Antibody Fv mutations at the surface of a bacterial cold-shock domain protein

A lone tryptophan, set in a strand among phenylalanines and a tyrosine, is the most distinctive residue of the site considered here. The target is a bacterial cold-shock domain (CSD)-containing protein, and the binder is an antibody Fv. All structures and changes in binding are computed predictions, not measurements.

Target sequence: MSDVKIDGTVKWFNPRKGYGFIATPDGRDIFVHYSSISGDGYKTLAEGDSVIFDIVEGDKGLRAENVIPKSASTTEEPVTEEQATEEVES

Starting Fv: VH: QVQLQQSGAELMKPGASVKISCKATGYSIKYHIMEWVKQRPGHGLEWIGEIDTWDGDINYNEKFKGKATFTADTSSNTAYMQLSSLTSEDSAVYYCARLLATSSGANFYWGQGTSVTVSS VL: DIKMTQSPSSMYASLGERVTITCKASQDIYRFLSWFQQKPGKSPKTLIYRTSNLQDGVPSRFSGSGSGQDYSLTISSLEYEDMGIYYCLQDHSVPLTFGSGTKLEIK

Numbering is sequential along each chain and follows no antibody scheme. Binder residues carry the prefix VH or VL, and residues without one, such as the tryptophan W12, belong to the target. Each design is made from the template, the best sequence so far, which is initially the starting Fv.

Design 1 combines VH E50D/A106S, shortening an acid in CDR-H2 and adding a hydroxyl in CDR-H3. The starting Fv cannot be placed reliably on the target, so neither original residue has known partners. The predicted affinity conferred by the pair trails that of the template, and both mutations are dropped. The variant's placement is also uncertain, leaving the decline unexplained.

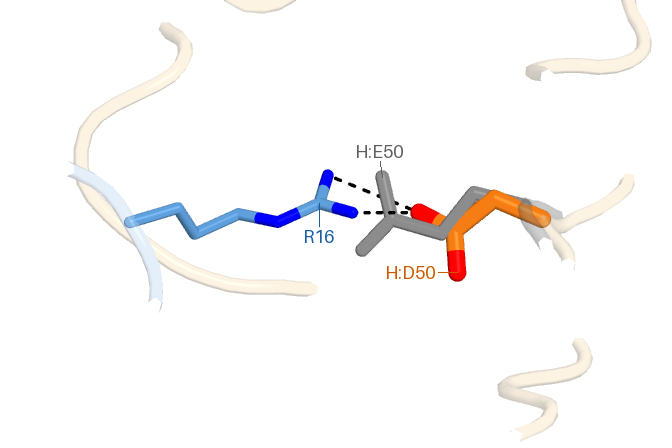
VH E50D near target R16, with the old binder laid onto the new pose, the old side chain in gray, the new one in orange and the target residue in blue. Only one of the repeated predictions is pictured each time, with dashes for its possible hydrogen bonds; the discussion ignores those that don't recur across predictions.

Design 2 pairs VH T102V in CDR-H3 with VL H92Y in CDR-L3, again at positions with no assignable contacts. With these mutations, the template is expected to be roughly matched as a binder, and it stays in place. No dependable binding mode emerges to show what the valine or tyrosine does.

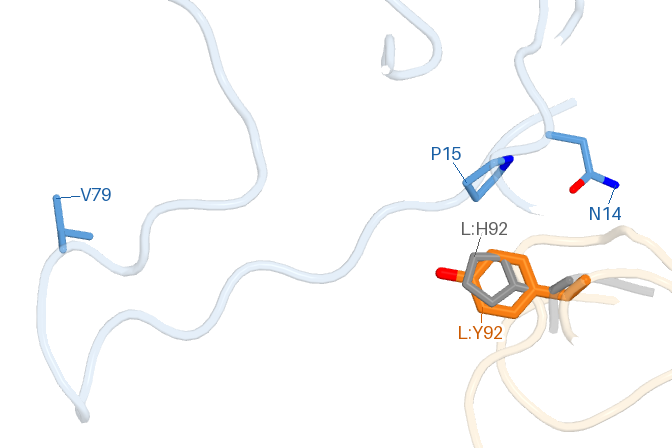
VL H92Y with target N14, P15 and V79.

Design 3 introduces VH I33V/D55W, trimming a side chain in CDR-H1 and replacing an acid with an indole in CDR-H2. What the old residues touch is unknown. Versus the template, this variant is predicted to be the stronger binder, and it becomes the new template. The complex now has a defined arrangement, in which VH W55 lies against target F31 and H33 while VH V33 only grazes K17 and Y19. Aromatic packing is a plausible source of the gain, although this design does not separate the two mutations.

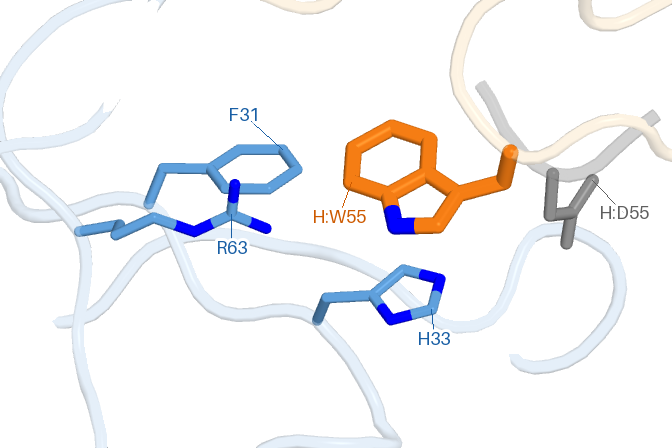
VH D55W with target F31, H33 and R63.

Design 4 makes VH S103F in CDR-H3. The serine forms backbone hydrogen bonds with target K11 and W12, rests against F21 and D29, and also hydrogen-bonds to D29. For this binder, the mutation hinders predicted binding and is not kept. The Fv no longer settles into a credible position. Phenylalanine lacks the hydroxyl that suits an aspartate partner, and its ring is probably too large for so close an approach.

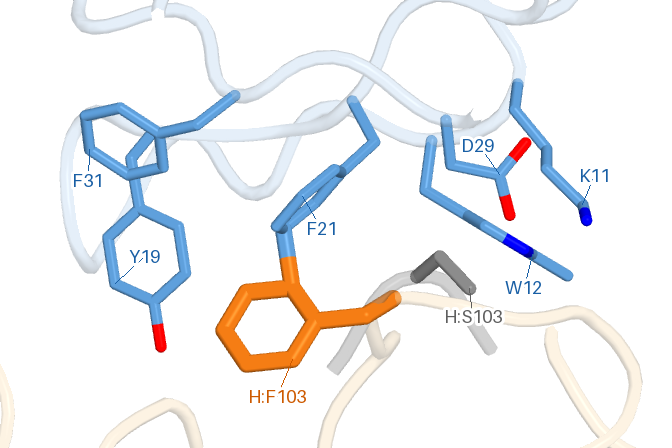
VH S103F with target K11, W12, Y19, F21, D29 and F31.

Design 5 makes VH I29S in CDR-H1, where the isoleucine has no consistent contact with the target. Per the model, binding moves upward relative to the template, and the serine is carried forward. It has no regular partner in this complex either. Elsewhere, VH Y31 comes to rest on target F31, and VL D91 loses a hydrogen bond to N14. The benefit may arise indirectly from an adjustment of CDR-H1, but the contacts do not establish this.

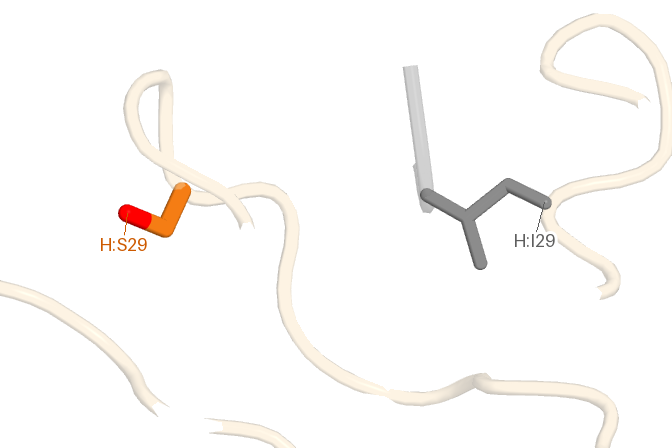
VH I29S, with the old binder laid onto the new pose and no target residue near enough to draw.

Design 6 makes VH W54Y in CDR-H2, replacing a tryptophan that leans on target K60. The computed affinity conferred by the tyrosine about equals that of the template, which is retained. The new ring contacts both D59 and K60, and the residue hydrogen-bonds to D59. The added polar interaction may offset the smaller ring surface, making either aromatic acceptable beside this target loop.

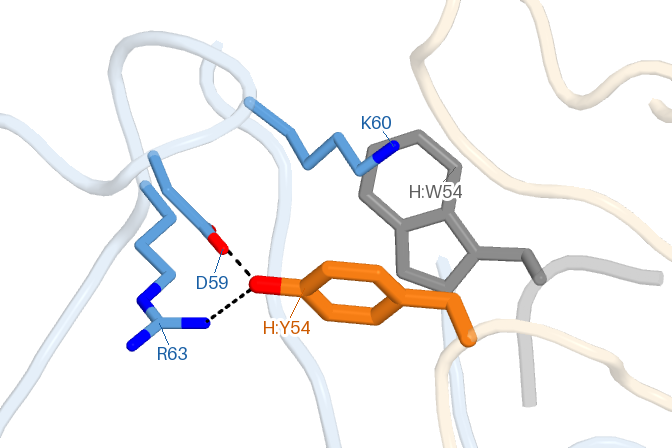
VH W54Y with target D59, K60 and R63.

Design 7 combines VH D52R/S103I. In CDR-H2, the aspartate forms a salt bridge with target K17, while the serine hydrogen-bonds to K11, W12 and D29 and fits against K11, F21 and D29. If both mutations are made, the template is predicted to remain by far the better binder, so neither is adopted. The variant has no trustworthy placement. An arginine facing a lysine and a branched hydrocarbon in the serine's polar niche could each be harmful, and their shares cannot be separated.

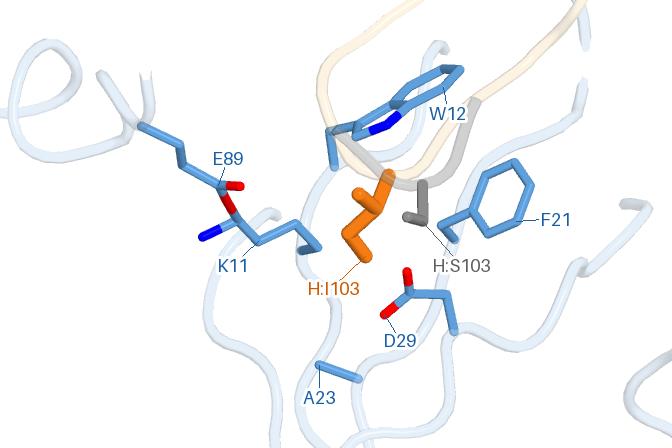
VH S103I with target residues including K11, W12, F21 and D29.

Design 8 makes VL Y30F, removing the hydroxyl from a CDR-L1 residue that has no persistent target contact. Versus the template, the variant is modelled as a similarly good binder, and the template is unchanged. The Fv shifts on the target, but the phenylalanine also finds no lasting partner, which suggests that the hydroxyl matters little.

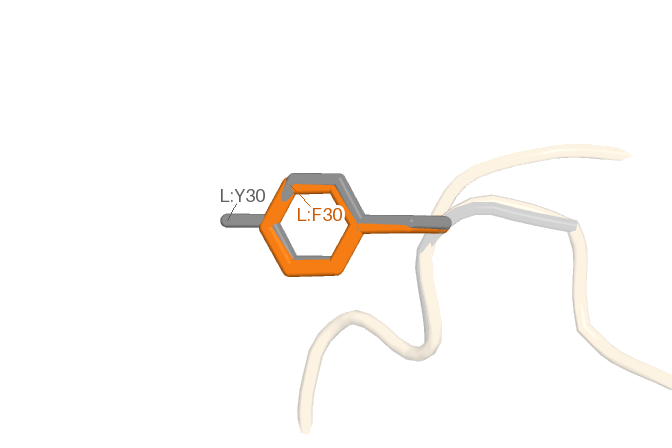
VL Y30F, with the old binder laid onto the new pose and no target residue within drawing range.

Design 9 joins VH W55D to VL F32W. The VH tryptophan covers target F31 and H33, and the CDR-L1 phenylalanine lies along W12, F13 and N14. For this binder, the pair is predicted to hinder binding severely and is discarded. The restored aspartate makes no sustained contact, and VL W32 reaches W12 and N14 but not F13. As the Fv moves, VH W54 leaves K60 for F31 and H33, VH S103 loses its backbone hydrogen bond with K11, and VL R50 comes off W12. Both the lost VH indole and the enlarged VL ring may contribute.

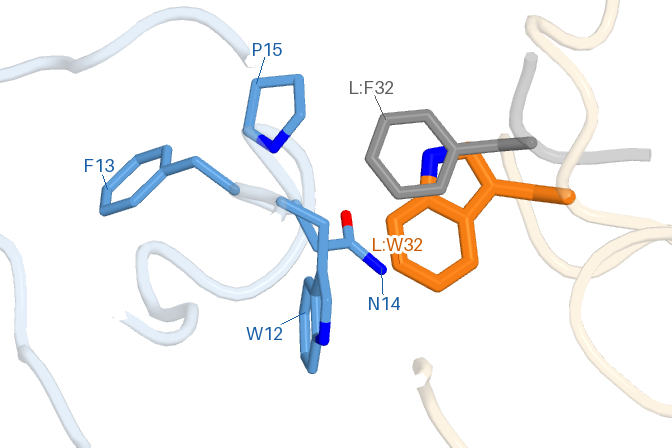
VL F32W with target W12, F13, N14 and P15.

Design 10 makes VH W55T alone, substituting a small polar residue for the ring that meets target F31 and H33. Modelled binding moves sharply downward relative to the template, which keeps its tryptophan. The variant cannot be positioned with confidence. This single mutation isolates VH W55 as important, and together with the aspartate variants it suggests that the aromatic patch needs a broad ring to cover it.

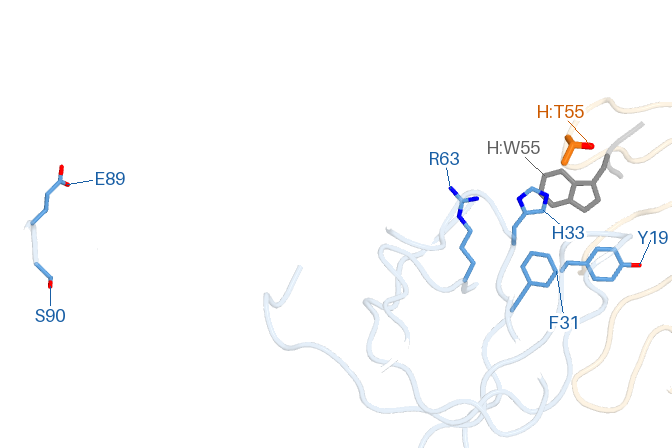
VH W55T with target residues including Y19, F31, H33 and R63.

Design 11 makes VH D52N, neutralizing the acid paired with target K17 while preserving its size. The predicted affinity conferred by the asparagine falls short of the template's, and the aspartate stays. VH N52 holds no steady partner, and the Fv repositions: VH E35 takes up K17, VH W54 meets F31 and VH A101 meets F21. Meanwhile, VH E50 loses its salt bridge to R16, and VH S103 loses both its backbone bond with K11 and its contact with F21. The charge on VH D52 appears to help hold the wider interface in register.

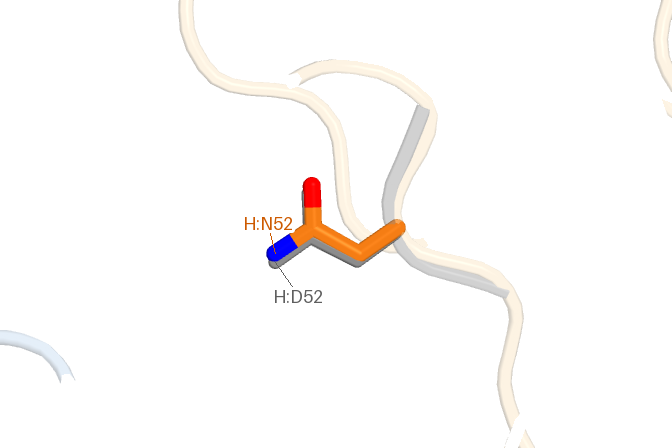
VH D52N, with the old binder laid onto the new pose and no target residue close enough to show.

Design 12 makes VL L96F in CDR-L3, where the leucine sits against target R16. If this mutation goes ahead, the template is expected to be the better binder, so the leucine is retained. In an altered pose, the phenylalanine contacts K17 instead, and VH Y31 reaches Y19. Target R16 loses its salt bridges with VH E50 and VL D91, as well as its backbone hydrogen bond with the latter. The larger, stiffer ring probably displaces the arginine from its acidic partners.

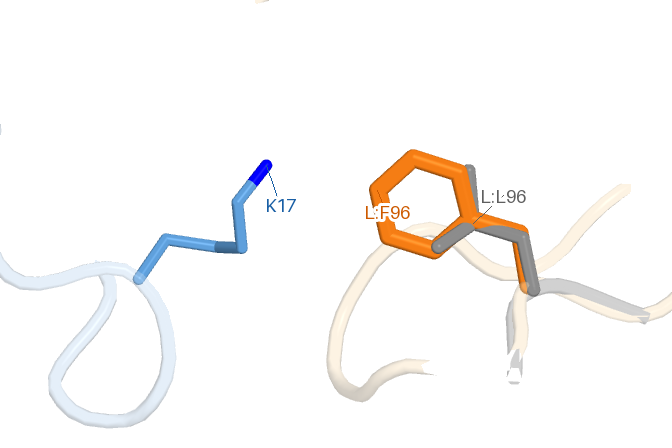
VL L96F with target K17, the old binder laid onto the new pose.

Design 13 makes VL D91S, also in CDR-L3. The aspartate forms a salt bridge with target R16 and backbone hydrogen bonds with N14 and R16. Versus the template, the variant is predicted to be a much weaker binder and is set aside. No well-defined complex remains. Serine could in principle keep the backbone bonds, so loss of the negative charge beside R16 is the likelier cause.

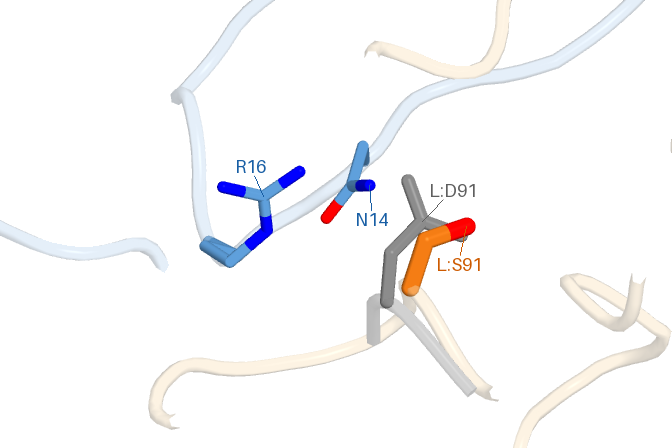
VL D91S with target N14 and R16, the variant laid onto the earlier design's pose.

Design 14 makes VH A106L in CDR-H3, where the alanine only brushes target W12. For this binder, the mutation greatly helps predicted binding, and the variant becomes the template. The leucine packs against W12 and N14, while VH Y31 gives up its contact with F31. The longer hydrophobic side chain probably fills space beside the target indole that a methyl group leaves open. The decline with serine here in design 1 fits that reading, although a second mutation accompanies it.

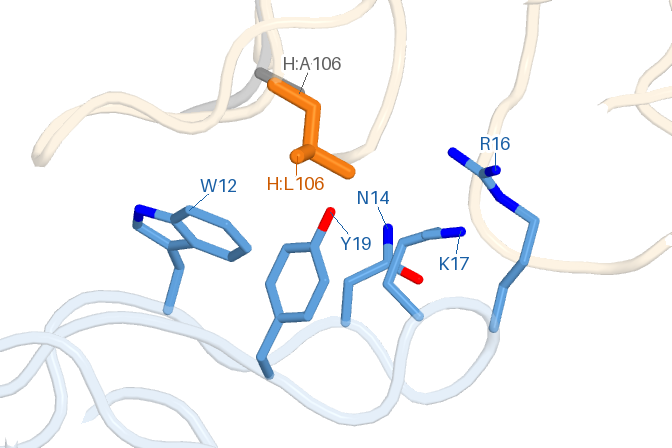
VH A106L with target W12, N14, R16, K17 and Y19.

Design 15 makes VH Y31M in CDR-H1. In the current template, the tyrosine lies against target K60 and shares a backbone hydrogen bond with it. Per the model, binding moves neither clearly up nor down, and the tyrosine is kept. The methionine has no stable target contact, so these interactions with K60 seem to contribute little.

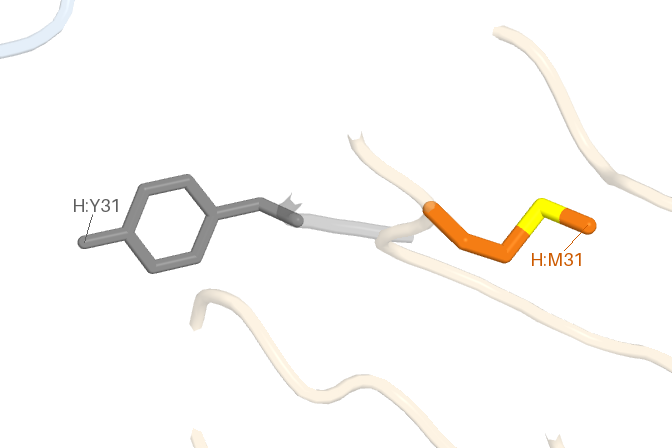
VH Y31M, with the old binder laid onto the new pose and no target residue near enough to include.

The best design overall is design 14, which carries VH I29S/I33V/D55W/A106L and an unchanged VL. It is predicted to bind far better than the starting Fv, and its interface is modelled with confidence.

Final Fv: VH: QVQLQQSGAELMKPGASVKISCKATGYSSKYHVMEWVKQRPGHGLEWIGEIDTWWGDINYNEKFKGKATFTADTSSNTAYMQLSSLTSEDSAVYYCARLLATSSGLNFYWGQGTSVTVSS VL: DIKMTQSPSSMYASLGERVTITCKASQDIYRFLSWFQQKPGKSPKTLIYRTSNLQDGVPSRFSGSGSGQDYSLTISSLEYEDMGIYYCLQDHSVPLTFGSGTKLEIK

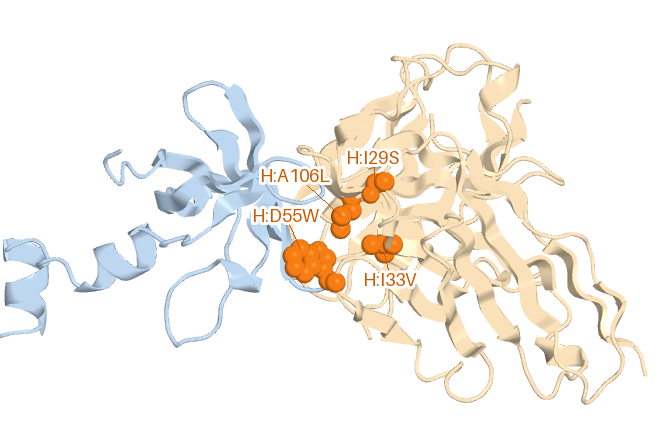
The whole final complex, with the target in pale blue, the binder in pale orange and the side chains that differ from the start as orange spheres.

The predictions favor a binder that covers the target's aromatic strands and supplies acids to the neighboring basic loop. On the strands, they favor a large aromatic at VH 55, where tryptophan spans target Y19, F31 and H33, and a leucine-sized hydrophobe at VH 106 against W12 and N14. VH A101, VL F32 and VL R50 also enclose W12. VH 103 is best left as a small, polar serine, which bonds to K11, W12 and D29.

At the loop, the favored arrangement has VL D91 paired with target R16 and VH D52 with K17, supported by VH E35 and VH E50, with VL L96 alongside the arginine. VL R31 and VL R50 add salt bridges to E47, although no design tests them. There is more latitude at the edges, where VH W54Y, VH Y31M and VL Y30F leave computed binding about level. The predictions argue against small polar residues at VH 55, bulky hydrophobes at VH 103, phenylalanine at VL 96, and removal of the negative charge at VL 91 or VH 52.